Client: My target is the archaeal ribonuclease P protein component 2: MKDKPLPKSLREKKRYIAFQAYGQGIDQKAIGKAIYTSAGRLLGRLEMAKAGISIITFDEKTKKGILRVSTKYADHAKASLLFIQSIDDQETIVHSLVSSGMLKKAKAVLV

The starting binder is: MEELRKAIQDKLIKFFKERKRPDEADKLAEDGPSKIGDYVFLIYEEFGIEPFLKAYLKGIKKFKKSQ

The predicted pose of the binder on its target:
């Protein structure tokens, strides 16, 4: 079988959002839980399933990371970062740095 | 952290004033920077998410430039 592109439903309409966290003692499990919890409160269960939020990477020293989300819900994912007020009873701010359809472009912000 | 929250608070206060919501602007100023998250939900429900994201990210950008 010759070269065959992946179906559009397998490779389309994802955004990679590079993000920055501020706070003490944030590990990847904690930031992931906080993001999923915040997005769930904003979107509700059905829309959360459609958003398909996934943490791609998080550097615990720089507190920068990348999440992947359906393009349709990219702005909701960005907003959900801003809903995070604390992690493990420590004051926290999380915000987006860049949004891109290309993982490589999002990773470039992480230096 | 407090400087970043303050910069965001200032932009959100301006956001409410520009939309003729002085009561919310005054309450946000009174509540202080630690409460800015509560106003994200209000703005999402009333104005949609895009205008809020723009204002919020401007505050972050201004803070980063001052560093």
């Amino acid at each position: 079988m010759k070269d065959k592109p992946l179906p559009k439903s397998l490779r389309e309409k994802k955004r990679y959002i590079a993000f920055q966290a501020y706070g003490q003692g944030i590990d990847q499990k904690a930031i992931g839980k906080a993001i999923y919890t915040s997005a769930g409160r904003l979107l509700g269960r059905l829309e959360m399933a459609k958003a398909g939020i996934s943490i791609i990477t998080f550097d615990e020293k720089t507190k920068k990371g990348i999440l992947r989300v359906s393009t349709k819900y990219a702005d909701h994912a960005k907003a959900s970062l801003l809903f995070i007020q604390s992690i493990d009873d420590q004051e926290t701010i999380v915000h987006s740095l860049v949004s891109s359809g290309m993982l490589k472009k999002a990773k470039a912000v992480l230096v | 952290m407090e400087e970043l929250r303050k910069a965001i608070q200032d932009k959100l206060i301006k956001f409410f004033k520009e939309r003729k919501r002085p009561d919310e602007a005054d309450k946000l100023a009174e509540d202080g920077p630690s409460k800015i998250g509560d106003y994200v939900f209000l703005i999402y429900e009333e104005f949609g998410i895009e205008p809020f994201l723009k204002a919020y990210l401007k505050g972050i950008k201004k803070f980063k430039k001052s560093q």

Consultant: All the structures and effects we discuss come from computation, not from experiment.

Client: How does Phe41Arg affect the predicted favourability of binding?

Consultant: It is essentially unaffected. Phe41, in the binder's third helix, rests against the target's Phe83, whereas arginine only grazes it. An unfavourable approach between binder Glu2 and target Glu91 also disappears. The ring seems dispensable, but with no gain, the starting design remains our template.

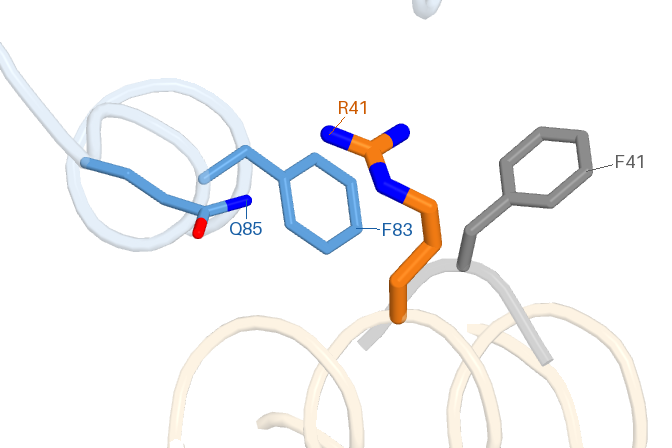
Phe41Arg beside target Phe83 and Gln85, with the old side chain gray, the new one orange and the target's residues blue. These views use one predicted model apiece and draw its polar contacts as dashes; some don't hold up in repeat predictions, and the text doesn't count them.

Client: Should I expect Tyr44Val to boost binding?

Consultant: No, expect little change. Tyr44, also in helix 3, touches the target's Leu42, while the smaller valine meets its Phe83 instead. One hydrophobic contact apparently substitutes for another, and the template keeps tyrosine.

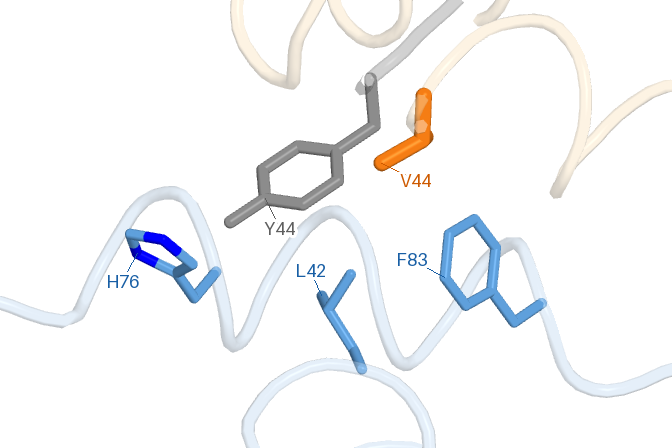
Tyr44Val with target Leu42, His76 and Phe83.

Client: Is the predicted effect of Leu53Glu on affinity positive, negative or null?

Consultant: Positive. Leu53, in helix 4, lies against the target's helical residues Asp75, Lys78 and Ala79. Glutamate forms a salt bridge with Lys78, hydrogen-bonds to target Ser96 and touches target Leu82, so a carboxylate probably suits these polar neighbours better. Elsewhere, binder Met1, Arg5 and Leu57 gain contacts with target Glu91, Gln85 and His95, respectively. Glu53 joins the template.

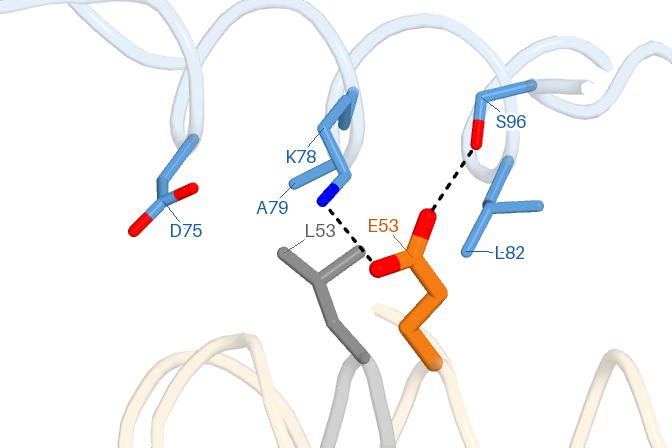
Leu53Glu among target Asp75, Lys78, Ala79, Leu82 and Ser96.

Client: Is Leu4Phe/Arg5Gly expected to enhance or reduce affinity?

Consultant: It is expected to reduce it sharply, and the binder can no longer be placed with confidence. In the template's first helix, Leu4 sits against target Tyr22 and Ile93, while Arg5 makes a salt bridge to target Glu91 and hydrogen bonds to Gln85 and the Thr92 backbone. Phenylalanine may crowd the site and glycine may loosen the helix, but either is conjecture. We keep neither.

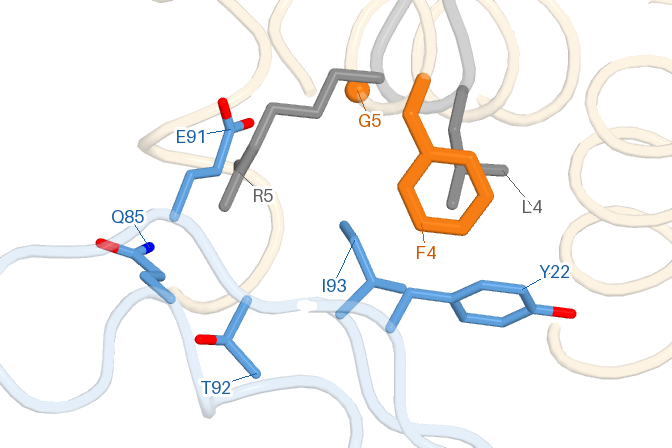
Leu4Phe/Arg5Gly near target Tyr22, Gln85, Glu91, Thr92 and Ile93.

Client: What does Arg5Gln/Phe52Leu do to the computed favourability of binding?

Consultant: It goes up substantially. Gln5 replaces arginine's broad network with just a hydrogen bond to target Glu91. In helix 4, Leu52 touches target Leu82, as phenylalanine does. Binder Ile49 also gains contact with target Lys78, and binder Tyr56 with target Ile93. Smaller side chains may let the helices settle more closely, though neither mutation can take the credit alone. Both enter the template.

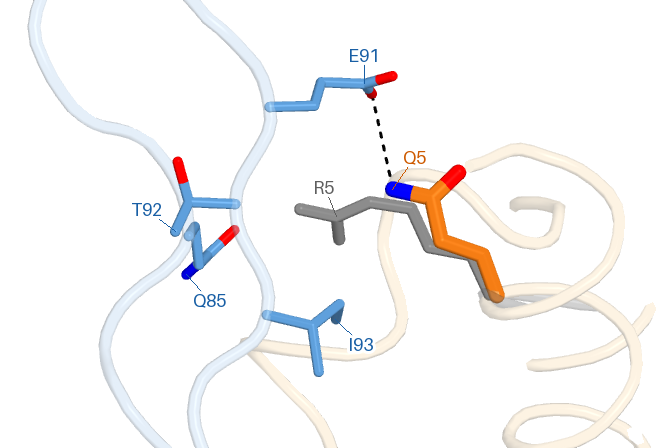
Arg5Gln with target Gln85, Glu91, Thr92 and Ile93.

Client: Is Leu4Met/Leu52Tyr likely to boost binding?

Consultant: No, expect a steep decline. Met4 still reaches target Tyr22 and Ile93, and Tyr52 still meets Leu82, so the immediate partners don't explain it. Binder Gln5 and Ile8 lose their contacts with target Glu91 and Ile93, and binder Tyr44 moves from target Leu42 to His76, suggesting a disturbed fit. Both leucines stay.

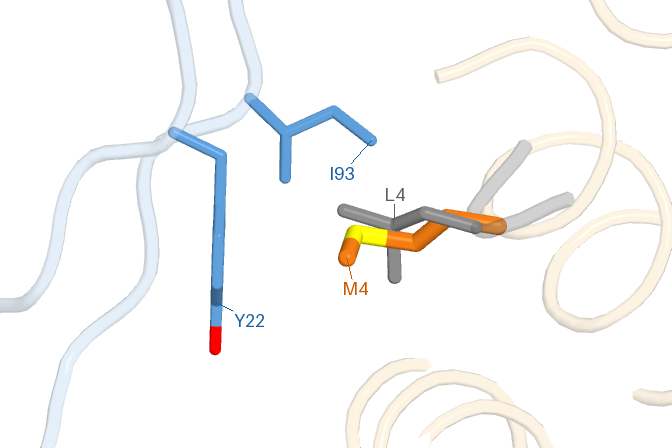
Leu4Met against target Tyr22 and Ile93.

Client: Does Glu53Asp/Lys64Tyr have a positive, negative or null effect on modelled affinity?

Consultant: Strongly negative. Aspartate keeps the charge but is one carbon shorter, and it loses both the salt bridge to target Lys78 and the hydrogen bond to Ser96. Near the binder's C-terminus, Tyr64 hydrogen-bonds to target Tyr22, which lysine hardly reaches. Lost reach at position 53 is a plausible cause, though not isolated here. The template is unchanged.

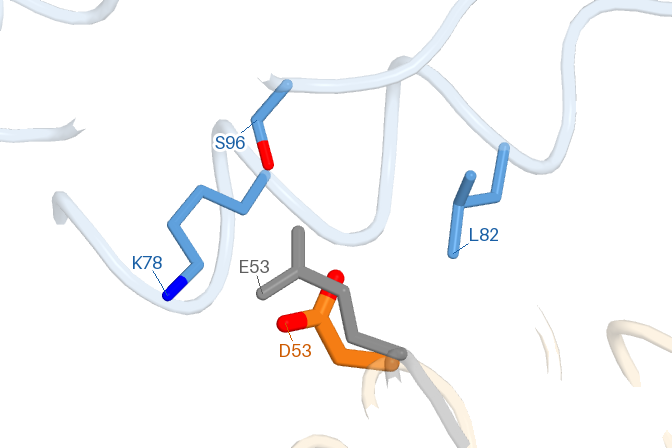
Glu53Asp with target Lys78, Leu82 and Ser96.

Client: Would Met1Arg be affinity-enhancing or affinity-reducing?

Consultant: It is expected to be heavily reducing. At the binder's N-terminus, Met1 nestles among target Tyr22, Glu91, Thr92 and Ile93. Arginine retains only Tyr22 and forms no salt bridge with Glu91. This spot seems to favour a nonpolar chain over a charged one, so methionine stays.

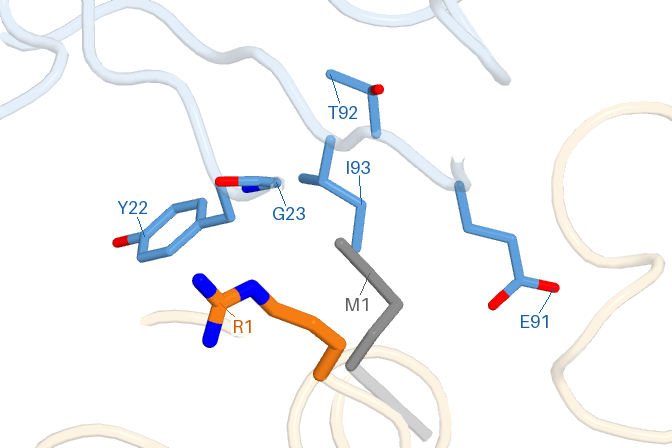
Met1Arg near target Tyr22, Gly23, Glu91, Thr92 and Ile93.

Client: How does the favourability of binding respond to Leu4Val/Glu53Gln?

Consultant: It is predicted to fall a long way. The shorter Val4 keeps target Ile93 but loses Tyr22. Gln53 has glutamate's length without its charge, and the bonds to target Lys78 and Ser96 vanish. Binder Glu50 also comes close to the like-charged target Asp75. Either mutation could be responsible, and neither is kept.

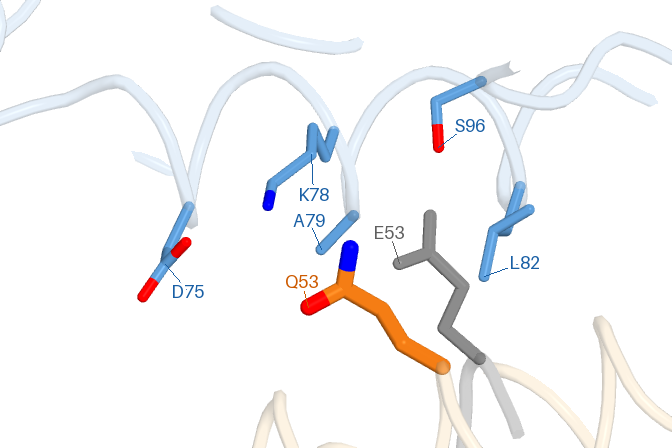
Glu53Gln among target Asp75, Lys78, Ala79, Leu82 and Ser96.

Client: Can I expect a boost from Leu4Gln/Ile60Leu?

Consultant: No, a large decline is likely. Polar Gln4 touches target Ile93 but gives up Tyr22. In helix 4, Leu60 adds both of those residues to isoleucine's contact with target His95. New backbone hydrogen bonds appear, but binder Met1 loses target Ile93, Val40 loses Phe83 and Gln5 loses Glu91. The binder seems to shift to a poorer fit, so the template stands.

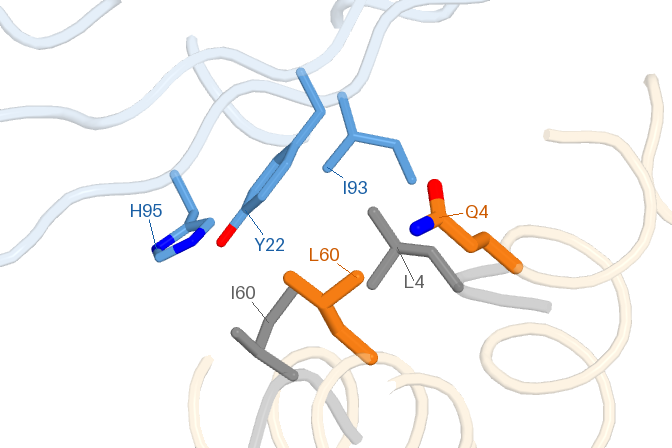
Leu4Gln/Ile60Leu with target Tyr22, Ile93 and His95.

Client: Is the computed effect of Met1Ile/Lys64Glu positive, negative or null?

Consultant: Negative, by a wide margin. Ile1 touches the same target residues as methionine, and Glu64 gains a hydrogen bond to target Tyr22. Binder Gln5 does lose its bond to target Glu91, but the contacts hardly account for so large a drop. We retain Met1 and Lys64.

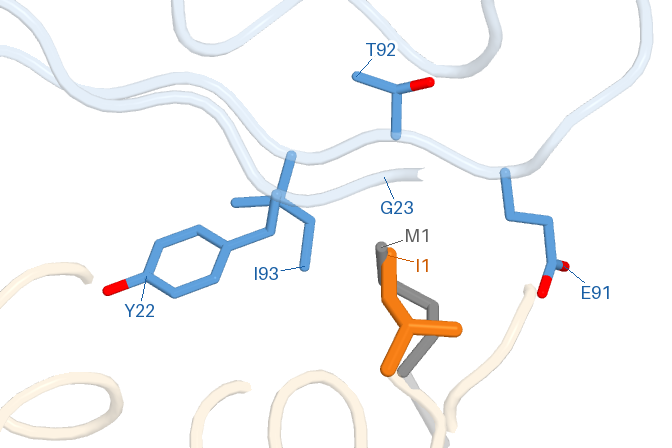
Met1Ile among target Tyr22, Gly23, Glu91, Thr92 and Ile93.

Client: Is Leu4Asn expected to enhance affinity or reduce it?

Consultant: Expect a major reduction. Asparagine keeps target Ile93 but trades Tyr22 for a hydrogen bond to Glu91. Binder Gln5 gains hydrogen bonds too, while Met1 comes away from target Tyr22, Glu91 and Thr92. As a lone mutation, this suggests that added polar bonds cannot replace the hydrophobic cluster around Leu4, which stays.

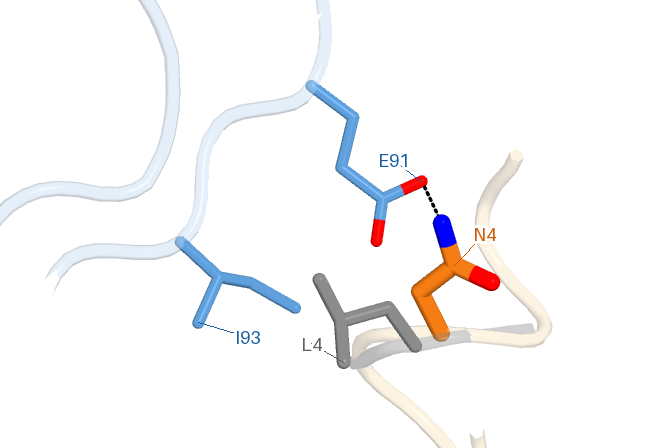
Leu4Asn with target Glu91 and Ile93, the old binder laid onto the new pose.

Client: How is predicted binding affected by Phe41Trp/Ile60Leu?

Consultant: It becomes much less favourable. Trp41 extends from target Phe83 to Leu42, and Leu60 reaches target Tyr22 as well as His95, while binder Ile8 loses target Ile93. Both new side chains touch more of the target, so strain or a poor shape match is only a guess. Neither is carried forward.

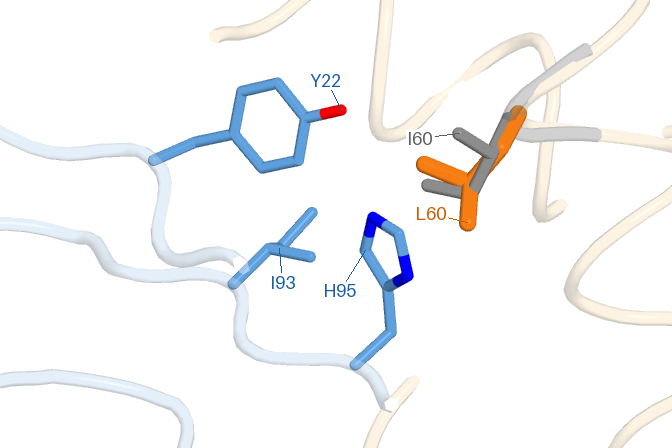
Ile60Leu beside target Tyr22, Ile93 and His95.

Client: Should Tyr44Val/Glu53Tyr boost binding?

Consultant: No, expect a severe decline. In this template, Tyr44 spans target Leu42, Ala79 and Phe83, and valine keeps only Phe83. Tyr53 preserves the hydrogen bond to target Ser96 and lies against Lys78 and Leu82, but cannot form a salt bridge. Since Tyr44Val is neutral in the starting design, I suspect position 53, although Tyr44 now has more to lose. We keep Tyr44 and Glu53.

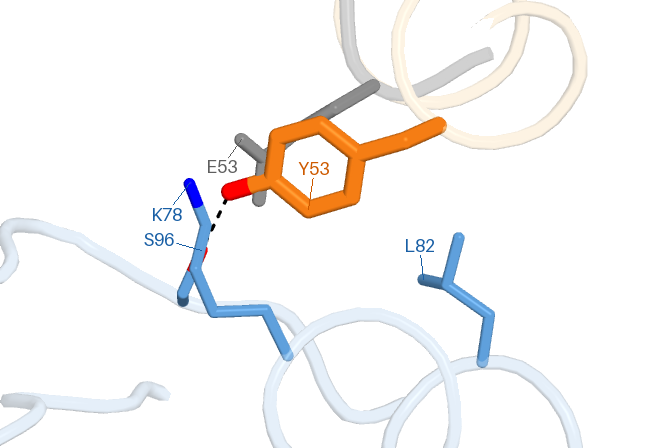
Glu53Tyr with target Lys78, Leu82 and Ser96.

Client: Positive, negative or null for the predicted effect of Ile8Tyr/Ile60Met?

Consultant: Markedly negative. In helix 1, Tyr8 keeps isoleucine's contact with target Ile93 and adds a hydrogen bond to His95. Met60 spreads from His95 to target Tyr22 and Leu97. Meanwhile, binder Tyr56 slides from Ile93 to His95, and Leu57 from His95 to Leu97. The longer side chains may push helix 4 out of place along the target's strand, and both isoleucines stay.

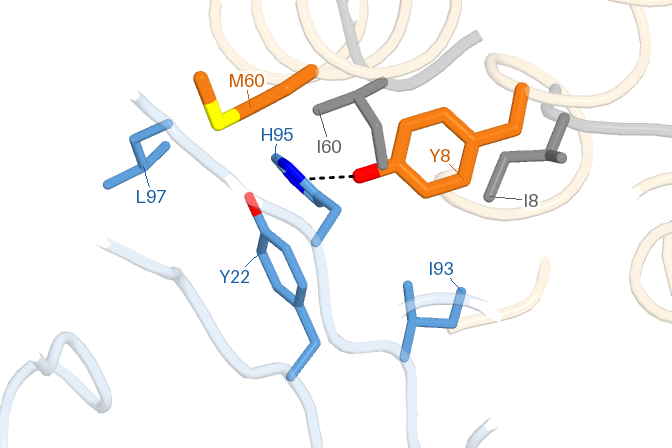
Ile8Tyr/Ile60Met with target Tyr22, Ile93, His95 and Leu97.

Client: Is Met1Asn/Asp38Asn expected to be enhancing or reducing?

Consultant: Reducing, according to the prediction. Short, polar Asn1 only brushes target Tyr22, Gly23 and Glu91, giving up methionine's snug fit. In helix 3, Asp38 scarcely meets target Gln85, and Asn38 has no lasting partner. Position 1 loses more and is the likelier cause. The template takes neither.

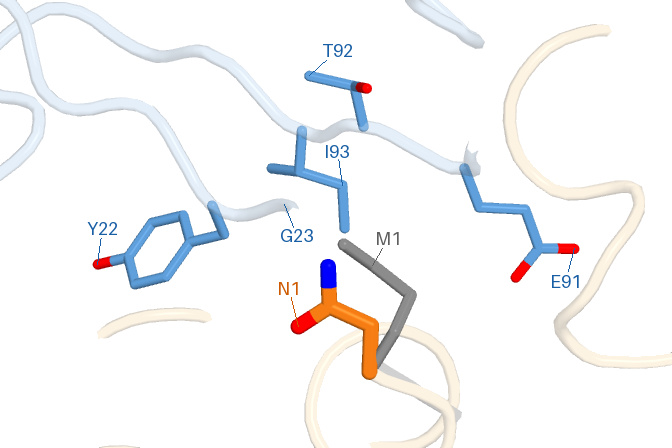
Met1Asn near target Tyr22, Gly23, Glu91, Thr92 and Ile93.

Client: What happens to the modelled favourability of binding with Gly37Asn/Phe41Arg?

Consultant: It goes up. Gly37, in helix 3, has only a faint contact with target Gln85. Asparagine rests against Gln85 and Phe83 and hydrogen-bonds to the Phe83 backbone. Binder Arg41 keeps phenylalanine's contact with Phe83. Because Phe41Arg alone is neutral in the starting design, Asn37 probably supplies the gain, though it is not tried alone. Both join the template.

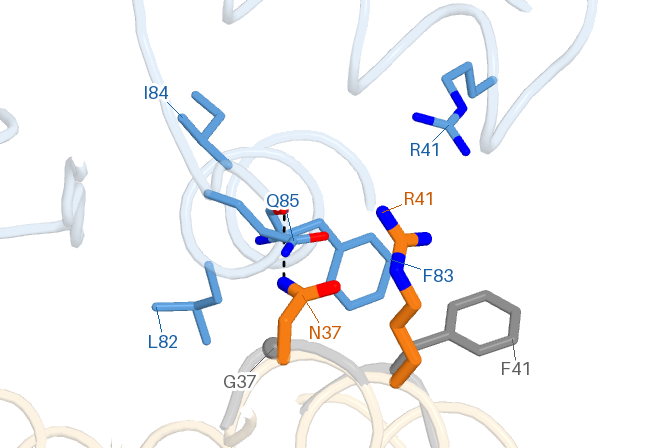
Gly37Asn/Phe41Arg with the target's own Arg41, Leu82, Phe83, Ile84 and Gln85.

Client: Should I expect Leu4Glu/Leu57Ile to boost binding?

Consultant: No, expect a deep decline. Glu4 is barely in contact with target Tyr22 and Ile93, while Ile57, in helix 4, preserves leucine's contact with target His95. Binder Ile60 and Lys64 move onto Tyr22, and Gln5 loses its bond to target Glu91. A charge in place of the hydrophobic Leu4 is the likelier problem. The template is unchanged.

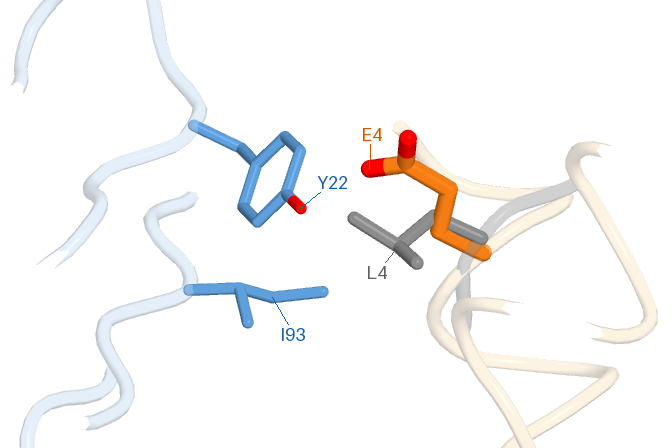
Leu4Glu beside target Tyr22 and Ile93.

Client: Which design comes out best overall?

Consultant: The one carrying Arg5Gln/Gly37Asn/Phe41Arg/Phe52Leu/Leu53Glu, which has a confidently modelled interface and is predicted to bind far better than the start: MEELQKAIQDKLIKFFKERKRPDEADKLAEDGPSKINDYVRLIYEEFGIEPLEKAYLKGIKKFKKSQ

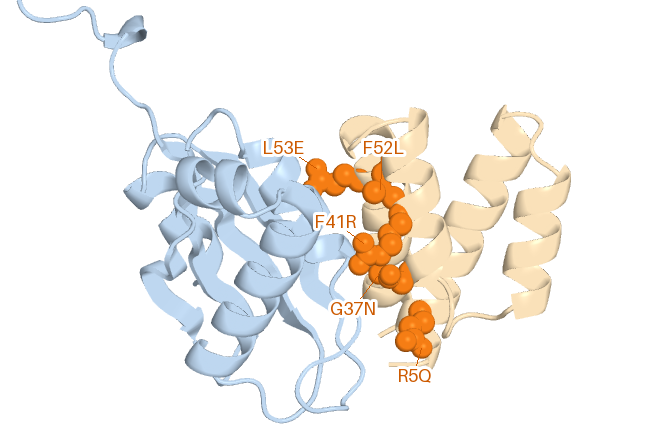
The final complex, with the target pale blue, the binder pale orange and the side chains that differ from the start as orange spheres.

Client: What does this target want from a binder?

Consultant: The predictions favour hydrophobic coverage with a few well-placed polar groups. Binder Met1 and Leu4 cover target Tyr22 and Ile93, and every variant that replaces either fares worse, even with another nonpolar residue. Along helix 4, Ile49 covers target Ala79, Leu52 and Tyr56 meet Leu82, and Leu57 and Ile60 meet His95. From helix 3, Val40, Arg41 and Tyr44 gather around target Phe83, and position 41 need not be aromatic.

Among the polar groups, the best supported is glutamate at binder position 53, apparently with both the charge and the length to link target Lys78 and Ser96. Asn37, bonded to the target's Phe83 backbone, and Gln5, bonded to its Glu91, are also favoured, though each arrives with a second mutation.

The predictions argue against polar or charged residues at binder positions 1 and 4, and against shortening or neutralising Glu53. Paired mutations also suggest caution about adding bulk at 8 or 52, or replacing Ile60. Above all, avoid chasing extra contacts at the expense of the existing hydrophobic fit.